A surface that mixes exposed hydrocarbon with charged side chains poses a double problem for a binder: it has to cover the greasy parts without leaving nearby charges stripped of water and short of a partner. The site considered here is such a surface, made of helices and loops on a homing endonuclease LAGLIDADG domain-containing protein, and the binder is a nanobody. All structures and outcomes are computed rather than measured, with each change judged from a prediction of the interface.

The target sequence: MVIPREPFDKAQGHGHERSRVGHRRDYTQAPVLISKAYLLGSLHDGTERRLTFRICQKSEEYIDLLARGIRGLGGNAWTYKEGKTRRLYVVEFSKSFLSKFRINTELEKVDYIRGYFDTEGGIARTGKVRYYLYFAQKNLSDLIQVRNYLMEQLIACGKIHNPSKKVDPNYWRFYINARSYKDFAEKVGSWHPEKSLYLRG

The starting nanobody: EVQLVESGGGLVKPGGSLRLSCAASGFTFSSFSMAWFRQAPGKEREFVSKIESDGYTYYADSVKGRFTISRDNAKNSLYLQMNSLRAEDTAVYYCARSGRSRRGHPVIWGQGTLVTVSS

Modelled complex:
Amino acid sequence: MVIPREPFDKAQGHGHERSRVGHRRDYTQAPVLISKAYLLGSLHDGTERRLTFRICQKSEEYIDLLARGIRGLGGNAWTYKEGKTRRLYVVEFSKSFLSKFRINTELEKVDYIRGYFDTEGGIARTGKVRYYLYFAQKNLSDLIQVRNYLMEQLIACGKIHNPSKKVDPNYWRFYINARSYKDFAEKVGSWHPEKSLYLRG
Amino acid sequence: EVQLVESGGGLVKPGGSLRLSCAASGFTFSSFSMAWFRQAPGKEREFVSKIESDGYTYYADSVKGRFTISRDNAKNSLYLQMNSLRAEDTAVYYCARSGRSRRGHPVIWGQGTLVTVSS
């Protein structure tokens, strides 16, 4: 199987863009789960190439969900595998697919939060603690924005902090307050196949 | 019809105090979390304080120790006591009621009340 890791980067420049334009207009406007706002939320830390975005995850099922969602919205999506020691799955699509889209409505902000959580957030577990929910990012401004969107939904969030300043001065994190876990699960939730199991009910 | 009506805004000097009120109607006030937000000109709306139905409270770091949120469930009213006011507290202040997605209840916003802190 020959799947290029970075198909648009290899072709360089304008050559990639020539084949993308028509697909968006030929599709219906009603994808089931994935929206452009969700995709914008999923695009953090190292997802950007010159002409494309890429999302890289351990879950093939999740990457397939993203690819189907992009295609259902009228975009082109390419999937492939990478990684030596651990298998990673990638979906790649054109920047032009999202270039004119802007977050505006309450629903779009919620979709943005969900995409952010599914790609950049986490569920931490210990043997003595059931779990807690967090968001983490190297870009502080992006993390402040998603925290503000959460608080507009009256979902209580902890302080943004750097948990290991000596190791990484540009790593930021905040937790969802445990009193808001039910509200987070009900209002935002997760479409990630693994994370959604912890947010049921 | 669900309504939230803020009042108590005005002009005040730095170091002064104001008390904001929010009169709620059209829903079971005691069952919802309530919050205050504010929006300064040219800025995004930001969280100020939240009070849950059981009285548990949250504050933005910028207002801790200066502002006090409270509710009176018998009067269907939410309050914000603002002390030691600073110029950066100048904003339109909004009352908000929490949403509940399983019951189709969105977050509800009031129309706002202006607080100006100026010499």

Residues are numbered sequentially along each chain, not by an antibody scheme. In the starting model, the binder's Ala35, Phe37, Phe47, Ser98 and Val107 gather around the target stretch from Met151 to Leu154. The binder's CDR2 loop meets target Leu154, Ala156 and Arg179, and its framework Asp61 pairs with target Lys159. Each round makes one or two swaps in the parent, the best design up to that point.

Q: What happens when Glu52Asp in CDR2 is combined with Ala96Tyr at the base of CDR3?

A: The pair is predicted to impair binding severely. In the parent, Glu52 forms a salt bridge with target Arg179, and Ala96 just grazes target Leu154. The variant cannot be placed reliably on the target, so its contacts are unknown. A shorter acid, a bulky ring in place of a methyl group, or both could be responsible.

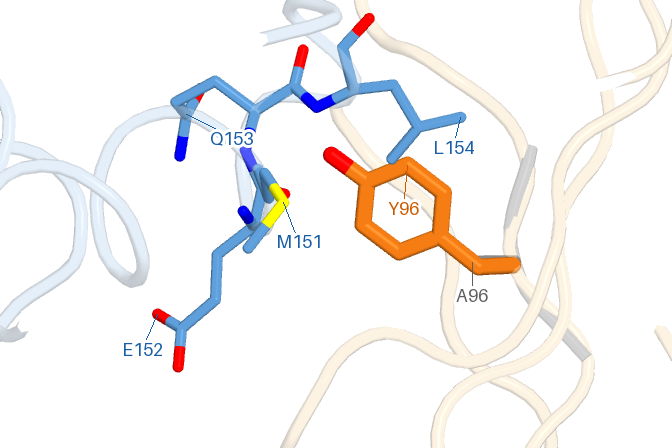
Ala96Tyr beside target Met151 to Leu154, with the variant laid onto the parent's pose, the old side chain in gray, the new one in orange and target residues in blue. The close-ups each come from a single predicted structure, whose polar contacts are dashed; the description keeps to bonds found in a majority of the models.

Q: What does Glu52Asp do alone?

A: It too is predicted to impair binding greatly, and again no dependable pose emerges. Aspartate keeps the negative charge but is one methylene shorter, which suggests that the salt bridge to target Arg179 depends on reach as well as charge. The starting design remains the parent.

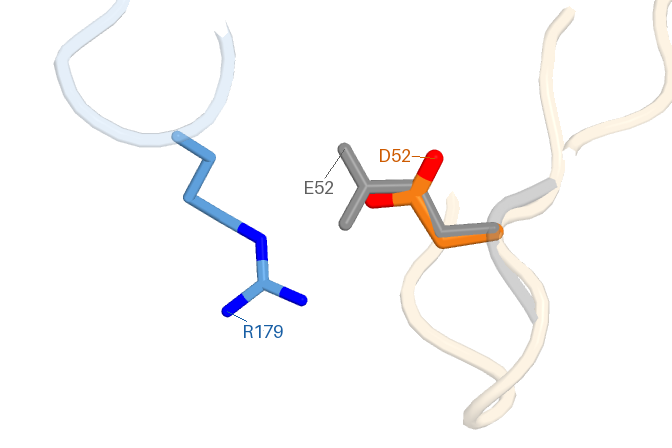
Glu52Asp and target Arg179, with the variant laid onto the parent's pose.

Q: How does the nanobody fare with Tyr58Asp in CDR2 and Arg102Tyr in CDR3?

A: Predicted binding is far weaker, and neither swap is kept. The parent's Tyr58 rests against target Ala156, while Arg102 only brushes target Glu186. Trading an aromatic ring for a small acid plausibly spoils a nonpolar contact, but the variant's position is uncertain and this round cannot separate the two swaps.

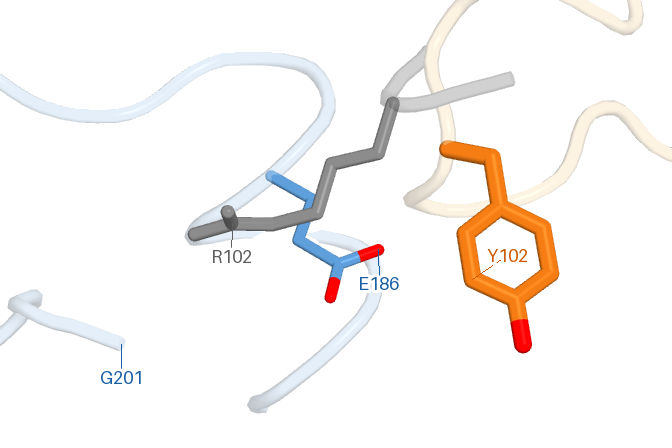
Arg102Tyr near target Glu186 and Gly201, with the variant superimposed on the parent's pose.

Q: What if a CDR2 acid is lengthened, with Asp54Glu?

A: This swap is predicted to impair binding sharply. Like Glu52, the binder's Asp54 makes a salt bridge with target Arg179, and the variant has no trustworthy placement. The likely lesson is that each acid has a length suited to its own approach to the arginine, so Asp54 stays.

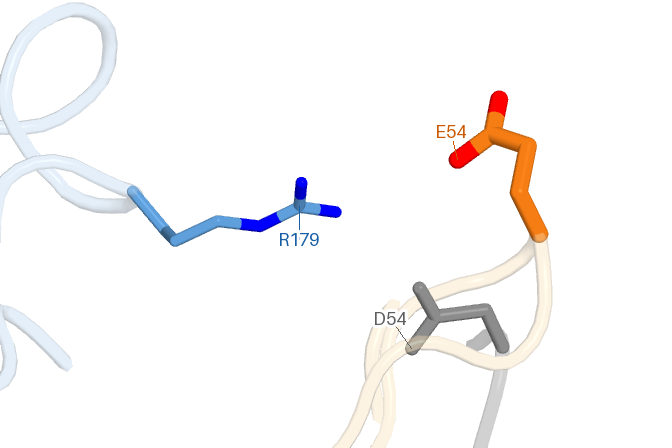
Asp54Glu beside target Arg179.

Q: Does Arg100Lys, an exchange of one positive residue for another in CDR3, make a difference?

A: Yes, it is predicted to improve binding, and Lys100 enters the parent. Neither the arginine nor the lysine keeps a consistent contact with the target, so the contacts do not explain the gain.

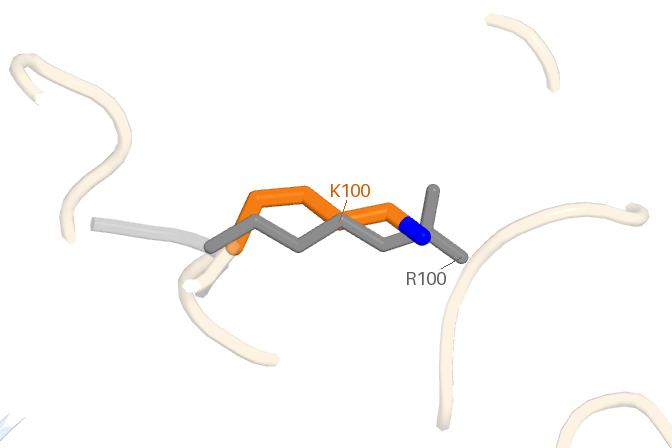
Arg100Lys, with no target residue near enough to be drawn.

Q: What follows from Asp54Arg in CDR2 together with Arg97Gly in CDR3?

A: A large loss of binding is predicted, and the parent is unchanged. Asp54 had paired with target Arg179, and Arg97 had lightly touched target Leu154. With no reliable model of the new complex, the reasons are conjecture: an arginine at 54 could repel its former partner, and a glycine at 97 could loosen the base of the loop.

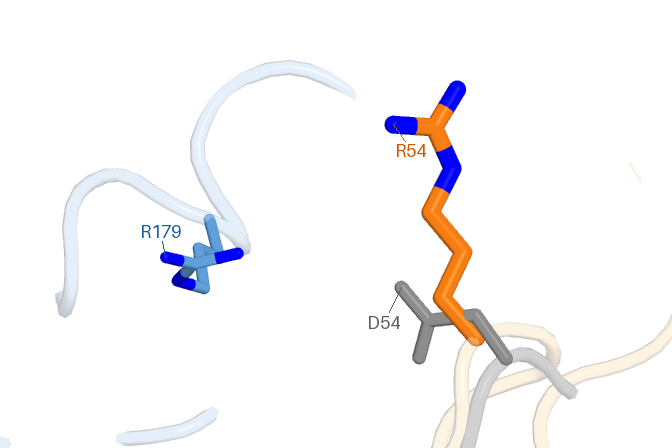
Asp54Arg beside target Arg179.

Q: And two swaps within CDR3, Gly99Glu and Val107His?

A: Together they are predicted to impair binding heavily, so both are dropped. In the parent, Gly99 sits at the edge of target Lys187, while Val107 lies against target Gln153 and Leu154 and hydrogen-bonds through its backbone to target Glu106. Both replacements are larger and might crowd the interface, although the variant's pose is too uncertain to show it.

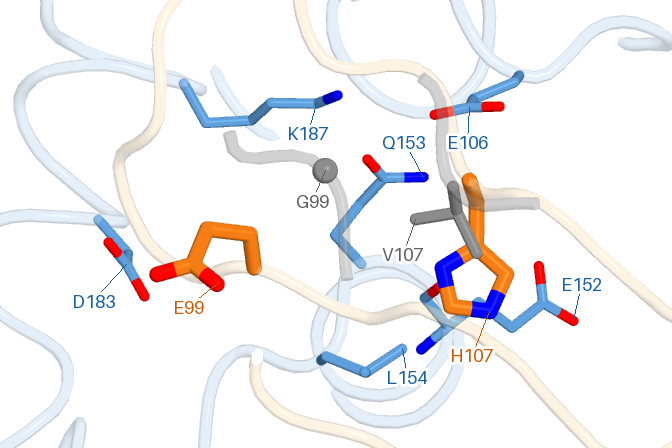
Val107His and Gly99Glu laid onto the parent's pose, among target Glu106, Glu152, Gln153, Leu154, Asp183 and Lys187.

Q: What is the effect of Pro106Leu in CDR3?

A: Binding is predicted to improve. The binder's proline makes only glancing contact with target Glu106 and Lys187, whereas leucine settles against target Glu106 and Leu107. Its longer, branched side chain probably reaches nonpolar surface on the helix that the compact ring cannot. Leu106 joins Lys100 in the parent.

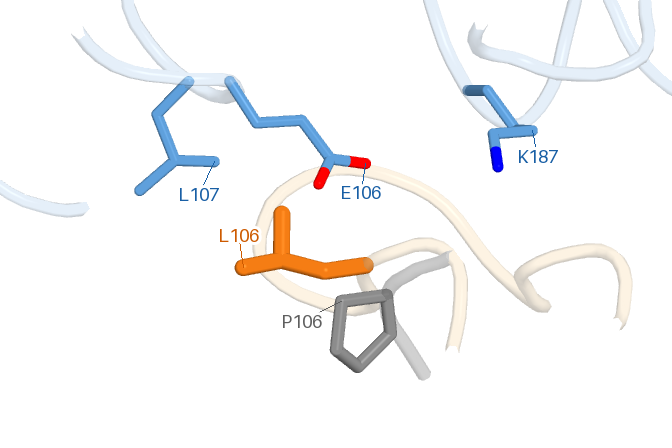
Pro106Leu with target Glu106, Leu107 and Lys187.

Q: How does Tyr58Glu in CDR2 compare with this parent?

A: It is predicted to impair binding substantially and is set aside. Glutamate still lies against target Ala156, as tyrosine does, and binder Val107 even gains packing with target Glu106. The contacts alone therefore do not account for the loss. One inference is that a flexible, charged chain is a poor substitute for a broad ring over this nonpolar spot.

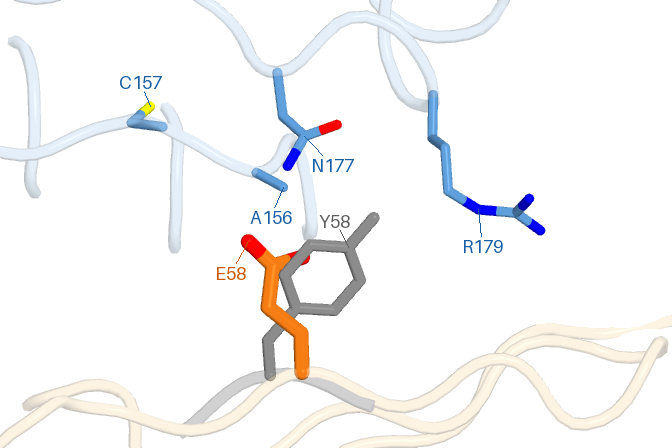
Tyr58Glu with target Ala156, Cys157, Asn177 and Arg179.

Q: What comes of placing a proline in CDR3, with Ser101Pro?

A: Predicted binding is essentially unchanged, and the parent keeps its serine. Ser101 skims target Glu186 and Lys187, and proline does the same while also brushing target Asp183. The loop appears to tolerate the stiffer backbone without drawing any firm contact from it.

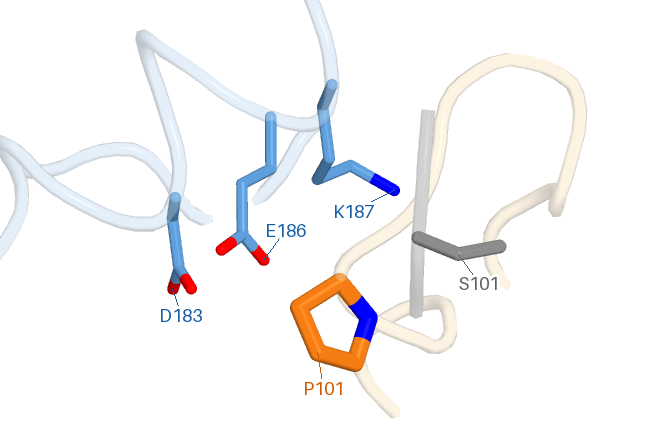
Ser101Pro near target Asp183, Glu186 and Lys187.

Q: What if Ser101Pro is accompanied by Val107Thr?

A: The combination is predicted to improve binding, and both swaps are carried forward. Pro101 again touches the target only lightly. At binder position 107, valine's packing with target Gln153 and Leu154 and its backbone bond to target Glu106 give way to a new arrangement. The threonine side chain hydrogen-bonds to the backbone of target Glu152, and its own backbone bonds to target Gln153. Framework Trp109 also comes to rest on target Glu152.

Threonine is close to valine in shape but offers a hydroxyl, which suits a place beside exposed backbone. Since the proline alone is neutral, the gain probably comes from threonine, though it may need the proline alongside it.

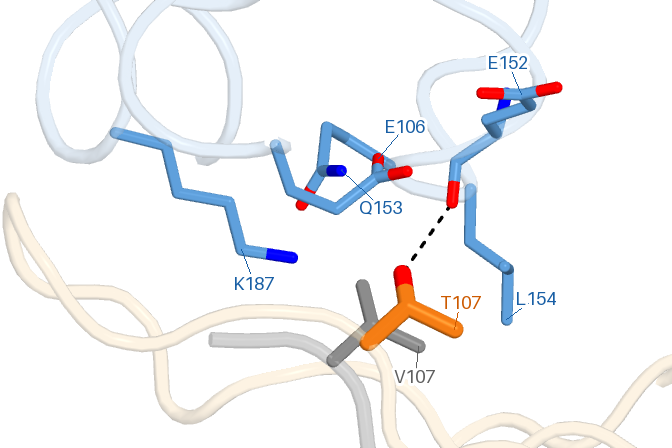
Val107Thr among target Glu106, Glu152, Gln153, Leu154 and Lys187.

Q: How do Lys50Val in CDR2 and Pro101Tyr in CDR3 affect the new parent?

A: They are predicted to impair binding by a wide margin, and neither is retained. Lys50 lies along target Leu154 and hydrogen-bonds to its backbone, whereas the short valine makes no lasting contact. Tyr101 does press against target Glu186, but the pose shifts, and binder Arg103 loses its backbone bond to that glutamate and its packing with target Trp191. Either swap could lie behind the decline.

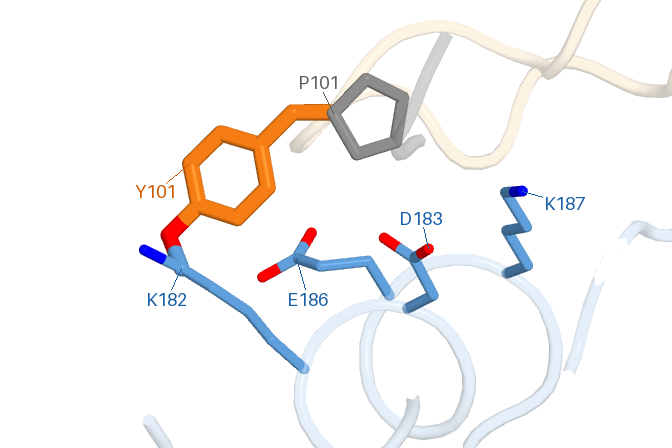
Pro101Tyr with target Lys182, Asp183, Glu186 and Lys187.

Q: What about a small, uncharged residue in CDR2, with Tyr58Ser?

A: The prediction is a steep drop in binding. Serine does not hold the tyrosine's contact with target Ala156, and binder Ser98 loses its packing against target Leu154. Because a neutral replacement fares badly as well as an acidic one, losing the ring explains the results better than charge alone. Tyr58 stays.

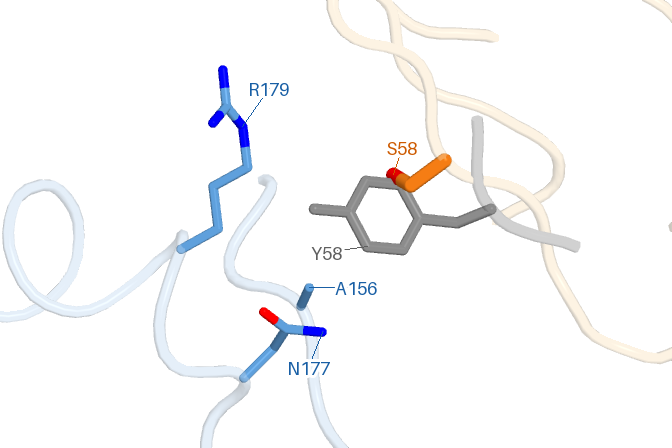
Tyr58Ser with target Ala156, Asn177 and Arg179.

Q: What does Arg102Tyr do as a single swap in CDR3?

A: It is predicted to impair binding strongly and is not adopted. Arg102 merely grazes target Glu186 and Lys187. Tyrosine nestles among target Arg114, Lys187, Val188 and Trp191, with hydrogen bonds to Arg114 and the backbone of Val188. New contacts appear elsewhere too, including a salt bridge from binder Lys50 to target Asp183.

However, the backbone hydrogen bonds from binder Gly99 to target Lys187 and from binder Arg103 to target Glu186 both disappear. Accommodating the ring may pull CDR3 out of an arrangement worth more than the added contacts.

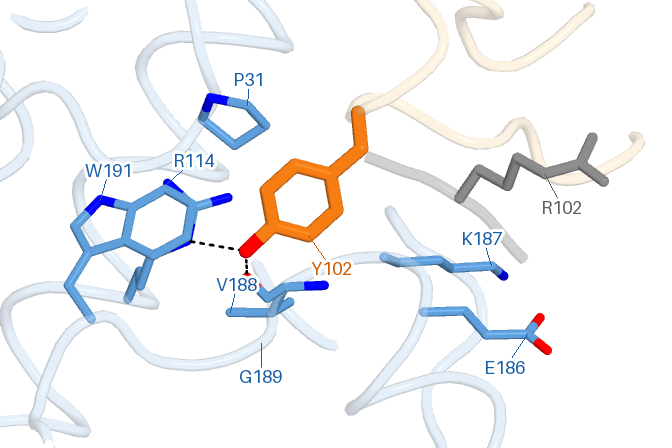
Arg102Tyr with target Arg114, Glu186, Lys187, Val188 and Trp191, with the parent laid onto the variant's pose.

Q: And the same exchange one residue along, Arg103Tyr?

A: Binding is predicted to be greatly impaired, so the parent stands. Arg103 sits close to target Arg114, an apparent electrostatic flaw, but it also lies against target Trp191 and forms a backbone-to-backbone hydrogen bond with target Glu186. Tyrosine keeps no stable contact. Binder Gly99 loses its bond to target Lys187, and Thr107 trades its bond to target Gln153 for bonds to target Glu106. The arginine's help in seating the loop seems to outweigh the repulsion.

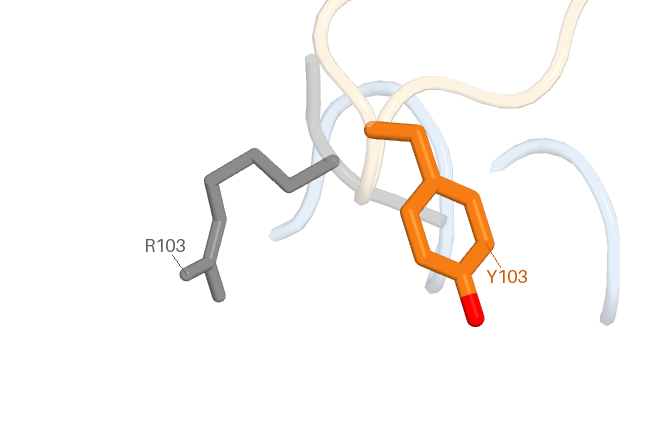
Arg103Tyr, with the parent laid onto the variant's pose and no target residue near enough to be drawn.

The best design of the series carries Arg100Lys, Ser101Pro, Pro106Leu and Val107Thr. It is predicted to bind far better than the start, and its interface is modelled with confidence.

Its sequence: EVQLVESGGGLVKPGGSLRLSCAASGFTFSSFSMAWFRQAPGKEREFVSKIESDGYTYYADSVKGRFTISRDNAKNSLYLQMNSLRAEDTAVYYCARSGKPRRGHLTIWGQGTLVTVSS

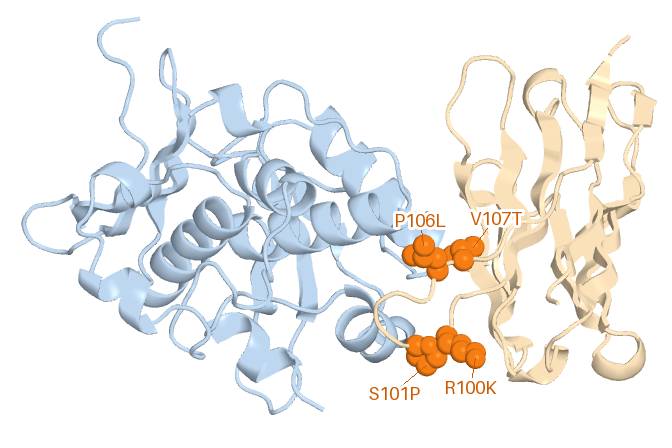
The whole final complex, with the target in pale blue, the binder in pale orange and the side chains that differ from the start as orange spheres.

Against this target, the predictions favor a binder that covers target Met151 and Leu154 with nonpolar side chains, here Ala35, Phe37 and Phe47, and surrounds that patch with well-placed polar groups. Target Arg179 is best met by glutamate at binder position 52 and aspartate at 54, with Tyr56 alongside. Tyrosine is preferred at 58, over target Ala156. The favored design also keeps Lys50 reaching the backbone of target Leu154 and Asp61 paired with target Lys159.

In CDR3, the predictions favor leucine at 106 against the target helix, threonine at 107 for hydrogen bonding, and lysine at 100 for no evident structural reason, with proline tolerated at 101. They also favor keeping Gly99, Arg102 and Arg103, with which the loop's backbone bonds to target Glu186 and Lys187. The changes to avoid are altering the length of either CDR2 acid, replacing the ring at 58 with a small or acidic side chain, and putting tyrosine at 102 or 103, even where it adds contacts or removes a like charge.